The target is a rhodanese domain-containing protein from Bacteroidota.

Target sequence: MKKGALLLLLIVFLNAKNTSAQLPKTKVDFDGYETLLKLVKLHRKTRLVNLDVFLKLSKQTGTIILDTRSGEMYDRKHIAGAVHLDFSDFTQDNLAGIIPSANTRVLIYCNNNIEGDPEHFPANNIRFKNVRGKTSPYALALNIPTYIGLYGYGYTNVFELAELINDSDGRLRYEGTDVNPNEPSITGAVIMTKR

Starting binder sequence: SSEEDEREEREALEQVIEDLRGAIELFERWIEVSRERAASGDPDSEDAKLAEWEAYMRFESALHRLIIAILQYLRARAAAQ

Predicted structure:
Amino acid sequence: MKKGALLLLLIVFLNAKNTSAQLPKTKVDFDGYETLLKLVKLHRKTRLVNLDVFLKLSKQTGTIILDTRSGEMYDRKHIAGAVHLDFSDFTQDNLAGIIPSANTRVLIYCNNNIEGDPEHFPANNIRFKNVRGKTSPYALALNIPTYIGLYGYGYTNVFELAELINDSDGRLRYEGTDVNPNEPSITGAVIMTKR
Amino acid sequence: SSEEDEREEREALEQVIEDLRGAIELFERWIEVSRERAASGDPDSEDAKLAEWEAYMRFESALHRLIIAILQYLRARAAAQ
Repeated sequence: MKKGALLLLLIVFLNAKNTSAQLPKTKVDFDGYETLLKLVKLHRKTRLVNLDVFLKLSKQTGTIILDTRSGEMYDRKHIAGAVHLDFSDFTQDNLAGIIPSANTRVLIYCNNNIEGDPEHFPANNIRFKNVRGKTSPYALALNIPTYIGLYGYGYTNVFELAELINDSDGRLRYEGTDVNPNEPSITGAVIMTKR
Repeated sequence: SSEEDEREEREALEQVIEDLRGAIELFERWIEVSRERAASGDPDSEDAKLAEWEAYMRFESALHRLIIAILQYLRARAAAQ
């Protein structure tokens, strides 16, 4: 009968499947990233801040605003006082070069926090042409991978801007090559402590 | 397991110990700031509330750093077994 042949085919299929699944070892850890995502999802619940809190924290000594967009986007226009490290440049050494300690308060923002200026803060949203003519329900906001990266490297004193802010909001100041140099300087404790 | 796996396990354990010490220090700092706020002339000011909240957030961050170090240690220990 053909029952023995069917069993042999199944055994060969299972063995071939196991053999073809053996790929060279890489340093890509998908399961580890999923674990970090789950931890970050919990951690971030108490670290989402509105603009008023974001700005208040940003004026405290030792706080960094971190912009992880491209160097070009940062150079053209970024939140005043932000320091830059492209997300693709996240390494232990590069992070240690801009974040003094594991306890450093790090504030993050991304394109999807600013509306009204798509030339400088283009939304990182998936778009689908035609049928229904709607934007995707998914957004690929850079704050997500930035947060996971900071968290995984041990920079866990992070706060995320959780407000959508119009680019004309008077509370928020910008710096960069495309920003009018005649805008009034922020006066405050940082300027006063310097003089 | 290899000598590299055993070294990685030892280094991961040392990181856990360091992060535990850091969390204890930040816990003590949070309690100190809480006592200072309670003893201040204006414990309900926005600045006093922010200072205590920030001290708690530093401690809470240190707990998460410790969690990551423990997870890394457990993975390194399994690899060395």

All complexes here are computed models, and the binding outcomes drawn from them are predictions, not measurements.

Met57, in the binder's second helix, lies against target Thr46, Arg47 and Phe159, and its backbone hydrogen-bonds to Arg47. What does the substitution M57Q do?

Prediction: The mutant is expected to be a weaker binder than its parent sequence. It cannot be placed reliably on the target, possibly because a polar amide is a poor partner for the Phe159 ring.

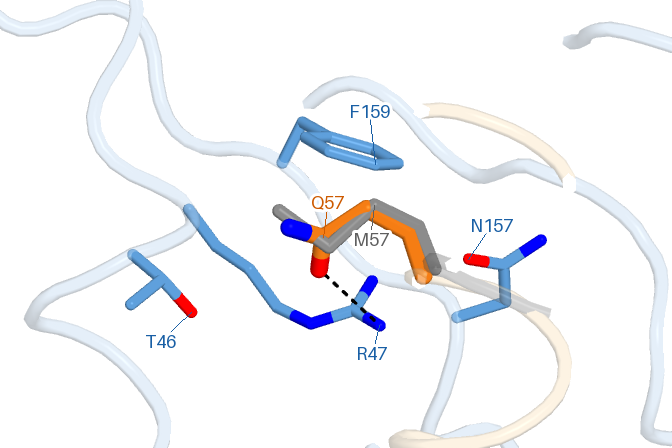
M57Q, with the old side chain gray, the new one orange, and target Thr46, Arg47, Asn157 and Phe159 blue. These views use one predicted model apiece and draw its polar contacts as dashes; the text counts only contacts that most of the models share.

Binder Glu54 forms a salt bridge with target Arg105. What happens when E54D shortens the side chain?

Prediction: A stronger binder is expected, and this mutant becomes the parent sequence. Asp54 makes the same salt bridge, so the contacts do not explain the gain.

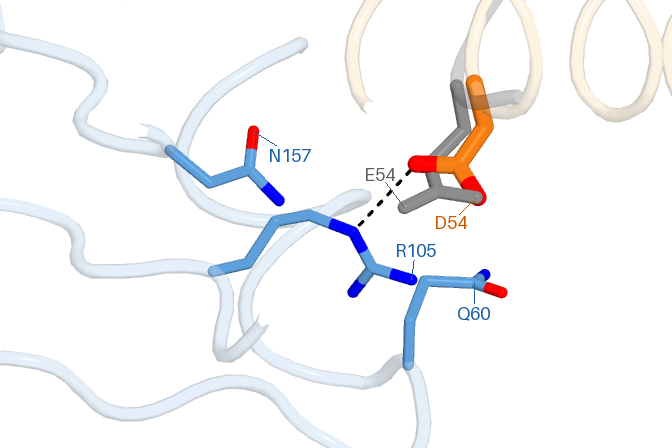
E54D beside target Gln60, Arg105 and Asn157.

How does M57V fare, putting a short, branched side chain where methionine meets target Thr46, Arg47 and Phe159?

Prediction: Binding is expected to be about the same, and the parent sequence stays. Val57 touches only Phe159, while binder Ser61 trades some hydrogen bonding at target Thr156 and Asn157 for a bond to Arg47. Set beside glutamine, valine suggests that nonpolar character matters more here than length.

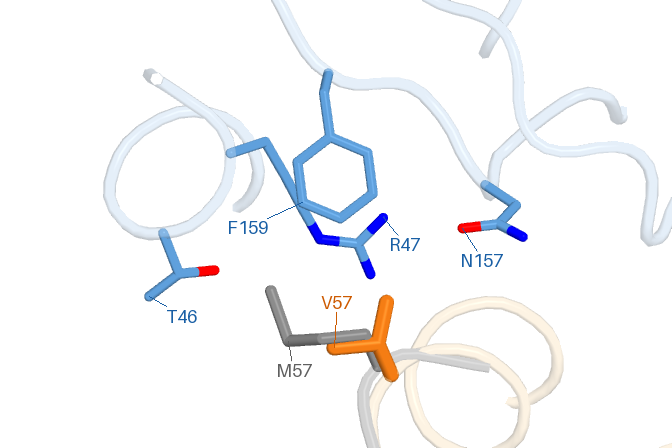
M57V with target Thr46, Arg47 and Phe159.

Near the end of the second helix, binder Arg75 pairs with target Asp29. Does R75K make a difference?

Prediction: The mutant is expected to be a comparable binder and is not adopted. Lys75 preserves the salt bridge, so either positive side chain seems to serve.

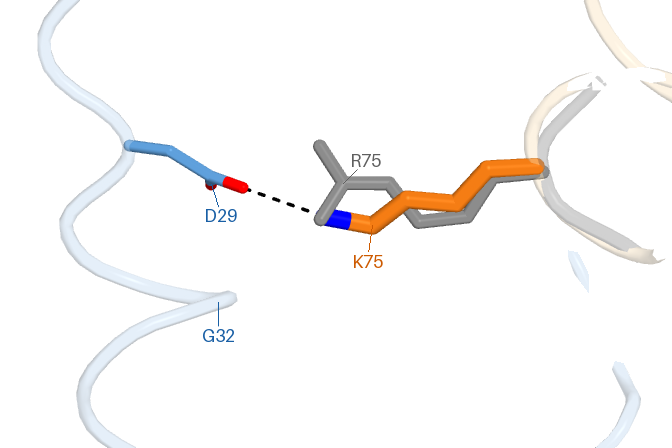
R75K near target Asp29 and Gly32, with the old binder overlaid on the new pose.

What follows when D54W replaces the aspartate paired with target Arg105 by a large aromatic residue?

Prediction: This is expected to be a much weaker binder. Trp54 rests on target Leu57 and Gln60, but the salt bridge disappears, as does the hydrogen bond from binder Arg58 to the backbone of target Asn103. The rigid ring may be too bulky for this site.

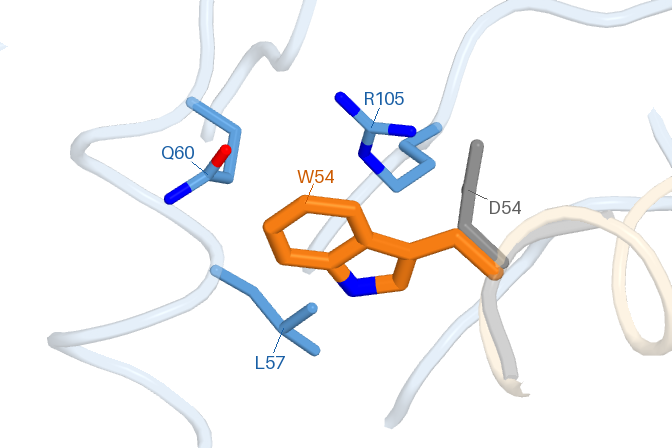
D54W among target Leu57, Gln60 and Arg105, with the old binder overlaid on the new pose.

And if D54L replaces that same partner of target Arg105 with leucine?

Prediction: The mutant is expected to be a stronger binder and takes over as the parent sequence. Leu54 sits against target Gln60 and Arg105, and binder Trp53 gains contact with target Val53. Leucine gives up the same salt bridge and hydrogen bond as tryptophan, which suggests that a good nonpolar fit can outweigh both.

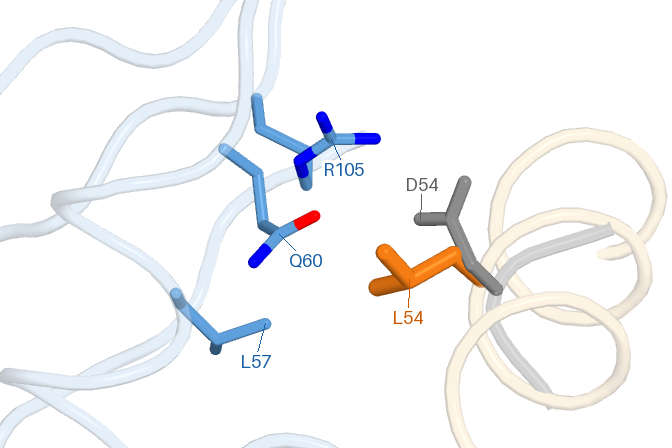
D54L among target Leu57, Gln60 and Arg105.

One helical turn earlier, binder Leu50 leans on target Lys56 and Gln60. What is the effect of L50H?

Prediction: A weaker binder is expected. His50 reaches only Lys56, and binder Arg65 loses contact with target Thr156. The polar ring probably covers the hydrocarbon parts of the target's side chains less well than leucine.

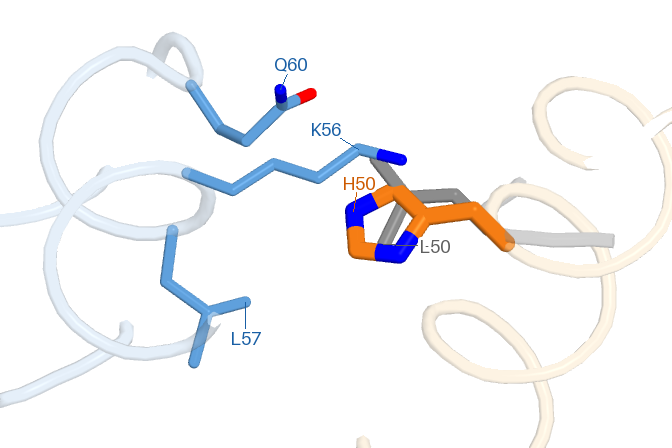
L50H facing target Lys56, Leu57 and Gln60.

Leu26, in the binder's first helix, only grazes target Asn103. How does L26V compare with the parent sequence?

Prediction: Expected binding is essentially unchanged, and leucine is retained. Val26 has no consistent contact with the target, so this position likely contributes little to the interface.

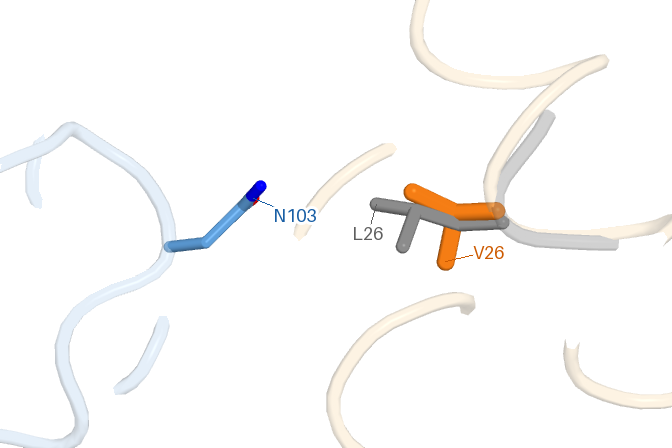
L26V and target Asn103.

Glu46, in the binder's second helix, makes marginal contact with target Lys56. Does E46L matter?

Prediction: Yes, the mutant is expected to be a weaker binder. Leu46 finds no lasting partner on the target. The contacts say little about why, though longer-range attraction between glutamate and lysine may be lost.

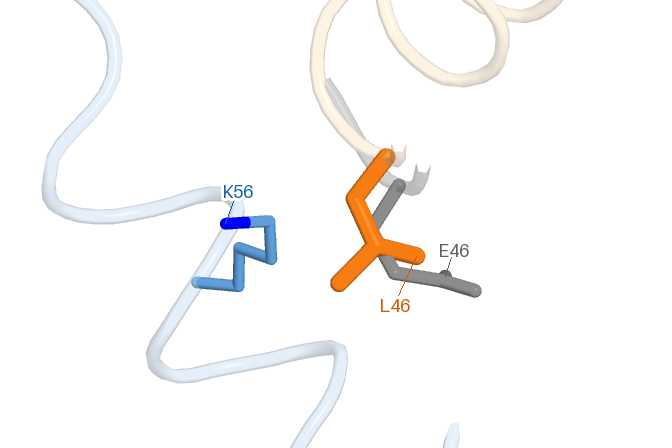
E46L and target Lys56.

Binder Ser61 nestles against target Thr156 and Asn157, hydrogen-bonding to both. What comes of S61R?

Prediction: A far weaker binder is expected, and the model settles on no dependable arrangement of the complex. Serine approaches the backbone of this target loop closely, probably leaving no room for arginine.

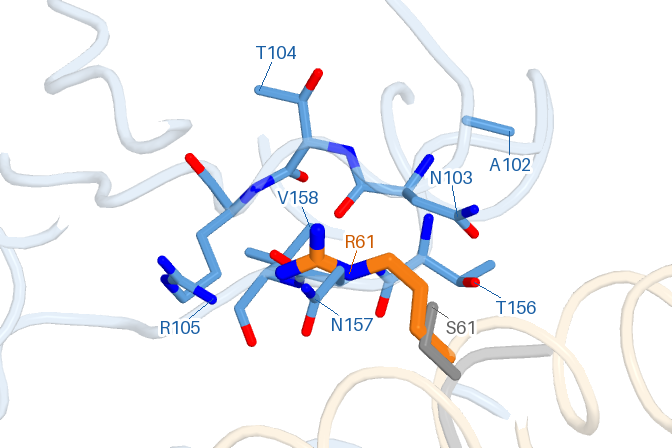
S61R overlaid on the parent's pose, near target Asn103, Arg105, Thr156 and Asn157.

L50Q puts an amide where leucine contacts target Lys56 and Gln60. How does this mutant do?

Prediction: It is expected to be a weaker binder. Gln50 still meets Lys56, but neither it nor binder Leu54 touches Gln60. As with histidine, added polarity seems to loosen this patch.

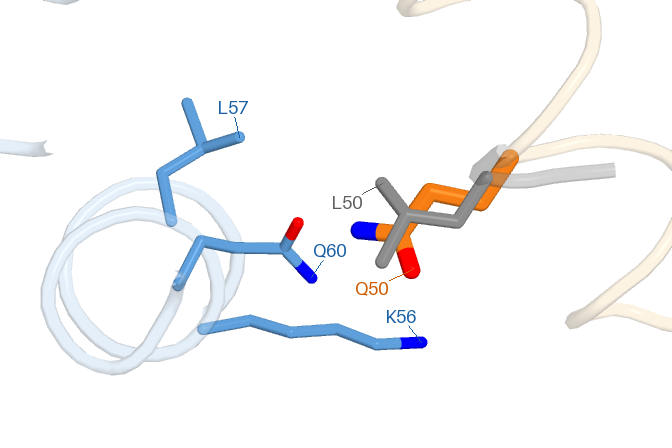
L50Q facing target Lys56, Leu57 and Gln60.

Binder Arg65 lies along target Ala102, Gly154 and Thr156, hydrogen-bonding to Asn103 and the Ala102 backbone. What does R65Q change?

Prediction: The substitution is expected to give a weaker binder. Gln65 keeps the backbone bond and the Thr156 contact but loses the rest. Arginine's reach and multiple hydrogen-bond donors may be needed to span these target loops.

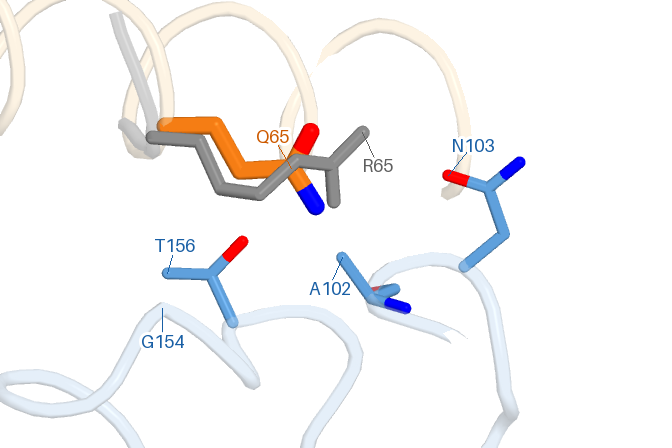
R65Q with target Ala102, Asn103, Gly154 and Thr156.

What if R65L instead sets a nonpolar residue where arginine meets those target loops?

Prediction: Here too, a weaker binder is expected. Leu65 touches only target Gly154, and its side chain cannot form hydrogen bonds, which likely contributes to the decline.

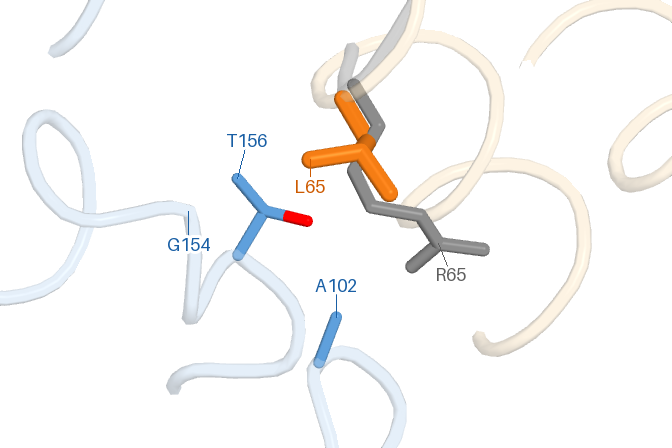
R65L near target Ala102, Gly154 and Thr156, with the old binder overlaid on the new pose.

Binder Glu60 makes a salt bridge with target Arg47 and a hydrogen bond with target His43. How does E60W turn out?

Prediction: The mutant is expected to be a much weaker binder, with no trustworthy placement on the target. Removing the charge partner of Arg47 and adding a bulky ring could both be responsible.

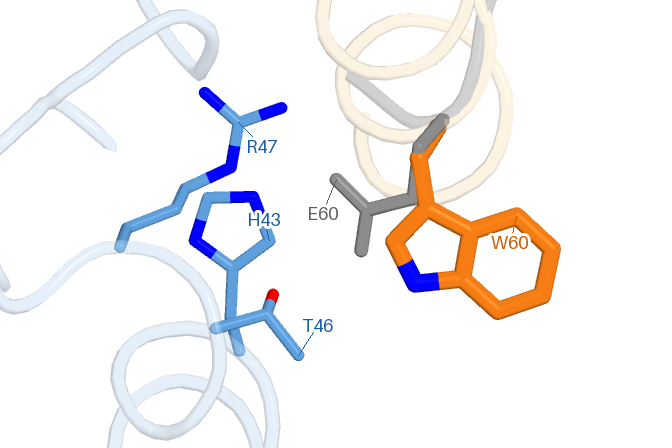
E60W overlaid on the parent's pose, beside target His43, Thr46 and Arg47.

Binder Arg58 sits close to target Arg105. What does reversing its charge with R58D do?

Prediction: This is expected to be a stronger binder, and it becomes the parent sequence, with Leu54 carried along. Asp58 forms a salt bridge with Arg105 and a hydrogen bond with target Asn157. Binder Leu54 also reaches target Leu57, although binder Ser61 and Arg65 no longer press against target Thr156. Turning repulsion into attraction is the likely source of the gain.

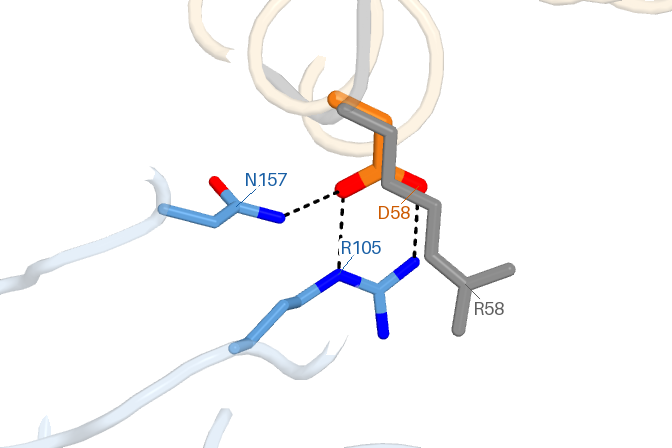
R58D beside target Arg105 and Asn157, with the old binder overlaid on the new pose.

In this parent sequence, binder Glu60 pairs with target Arg47. What results from shortening it with E60D?

Prediction: An equivalent binder is expected, so glutamate stays. Asp60 maintains the salt bridge, suggesting that charge counts for more here than exact length.

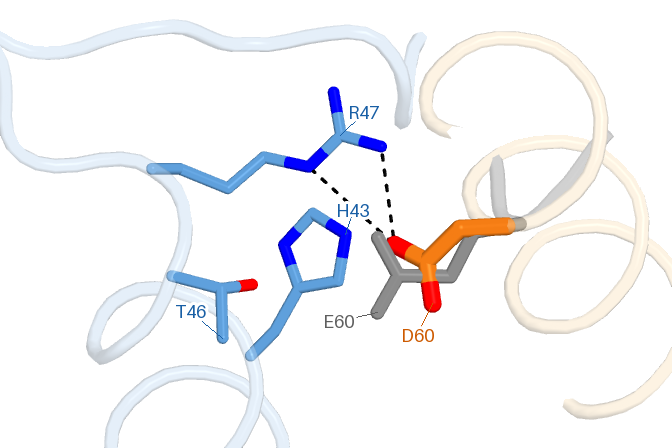
E60D beside target His43, Thr46 and Arg47.

Binder Leu50 now rests on target Lys56 alone. How does L50K compare?

Prediction: The mutant is expected to be a weaker binder. Lys50 merely brushes Lys56, and binder Trp53 loses target Val53. Repulsion between the lysines may add to the apparent cost of a polar residue here.

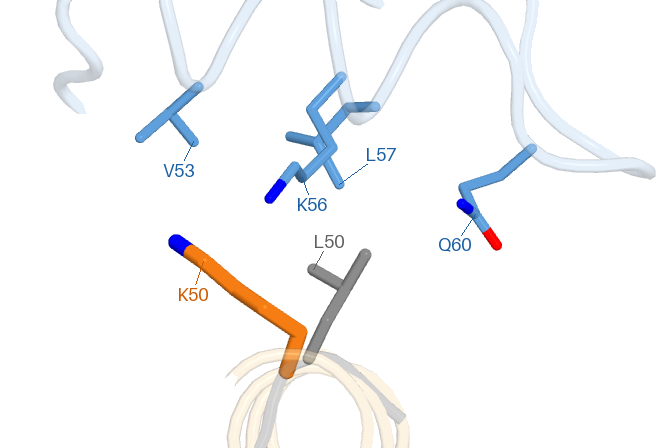
L50K facing target Val53, Lys56, Leu57 and Gln60.

With Asp58 present, binder Arg65 still contacts target Ala102 and Gly154 and hydrogen-bonds to Ala102 and Asn103. What does R65L do in this setting?

Prediction: Once again, a weaker binder is expected. Leu65 retains only the Gly154 contact, so arginine's hydrogen bonds appear to matter whichever charge occupies binder position 58.

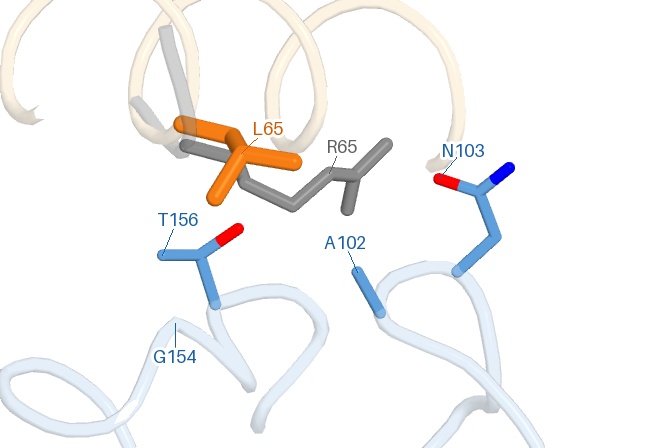
R65L with target Ala102, Asn103, Gly154 and Thr156.

The best design overall differs from the start by E54L, reached by way of aspartate, and R58D. It is expected to be a far stronger binder than the starting sequence, and its interface is modeled with confidence.

Final binder sequence: SSEEDEREEREALEQVIEDLRGAIELFERWIEVSRERAASGDPDSEDAKLAEWLAYMDFESALHRLIIAILQYLRARAAAQ

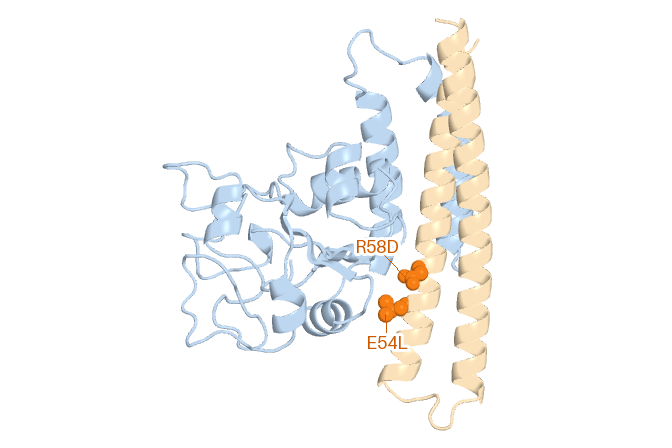
The final complex, with the target pale blue, the binder pale orange, and the side chains changed by E54L and R58D as orange spheres.

For this target, the predictions favor a helix that combines nonpolar contacts with matched charges. On the binder, they favor leucine at 50 against target Lys56, leucine at 54 against target Leu57, Gln60 and Arg105, and methionine or valine at 57 against target Phe159. Charges do best as aspartate at 58 facing target Arg105, either acid at 60 facing target Arg47, and arginine or lysine at 75 facing target Asp29. The binder's small Ser61 and long Arg65 supply hydrogen bonds to the target's loops. Its Trp53, Tyr56, His64, Ile67, Ile68 and Leu71 complete the modeled interface, though no mutant tests them.

The predictions disfavor polar side chains at binder positions 50 and 57, tryptophan at 54 or 60, arginine at 58 or 61, glutamine or leucine at 65, and leucine in place of the peripheral Glu46.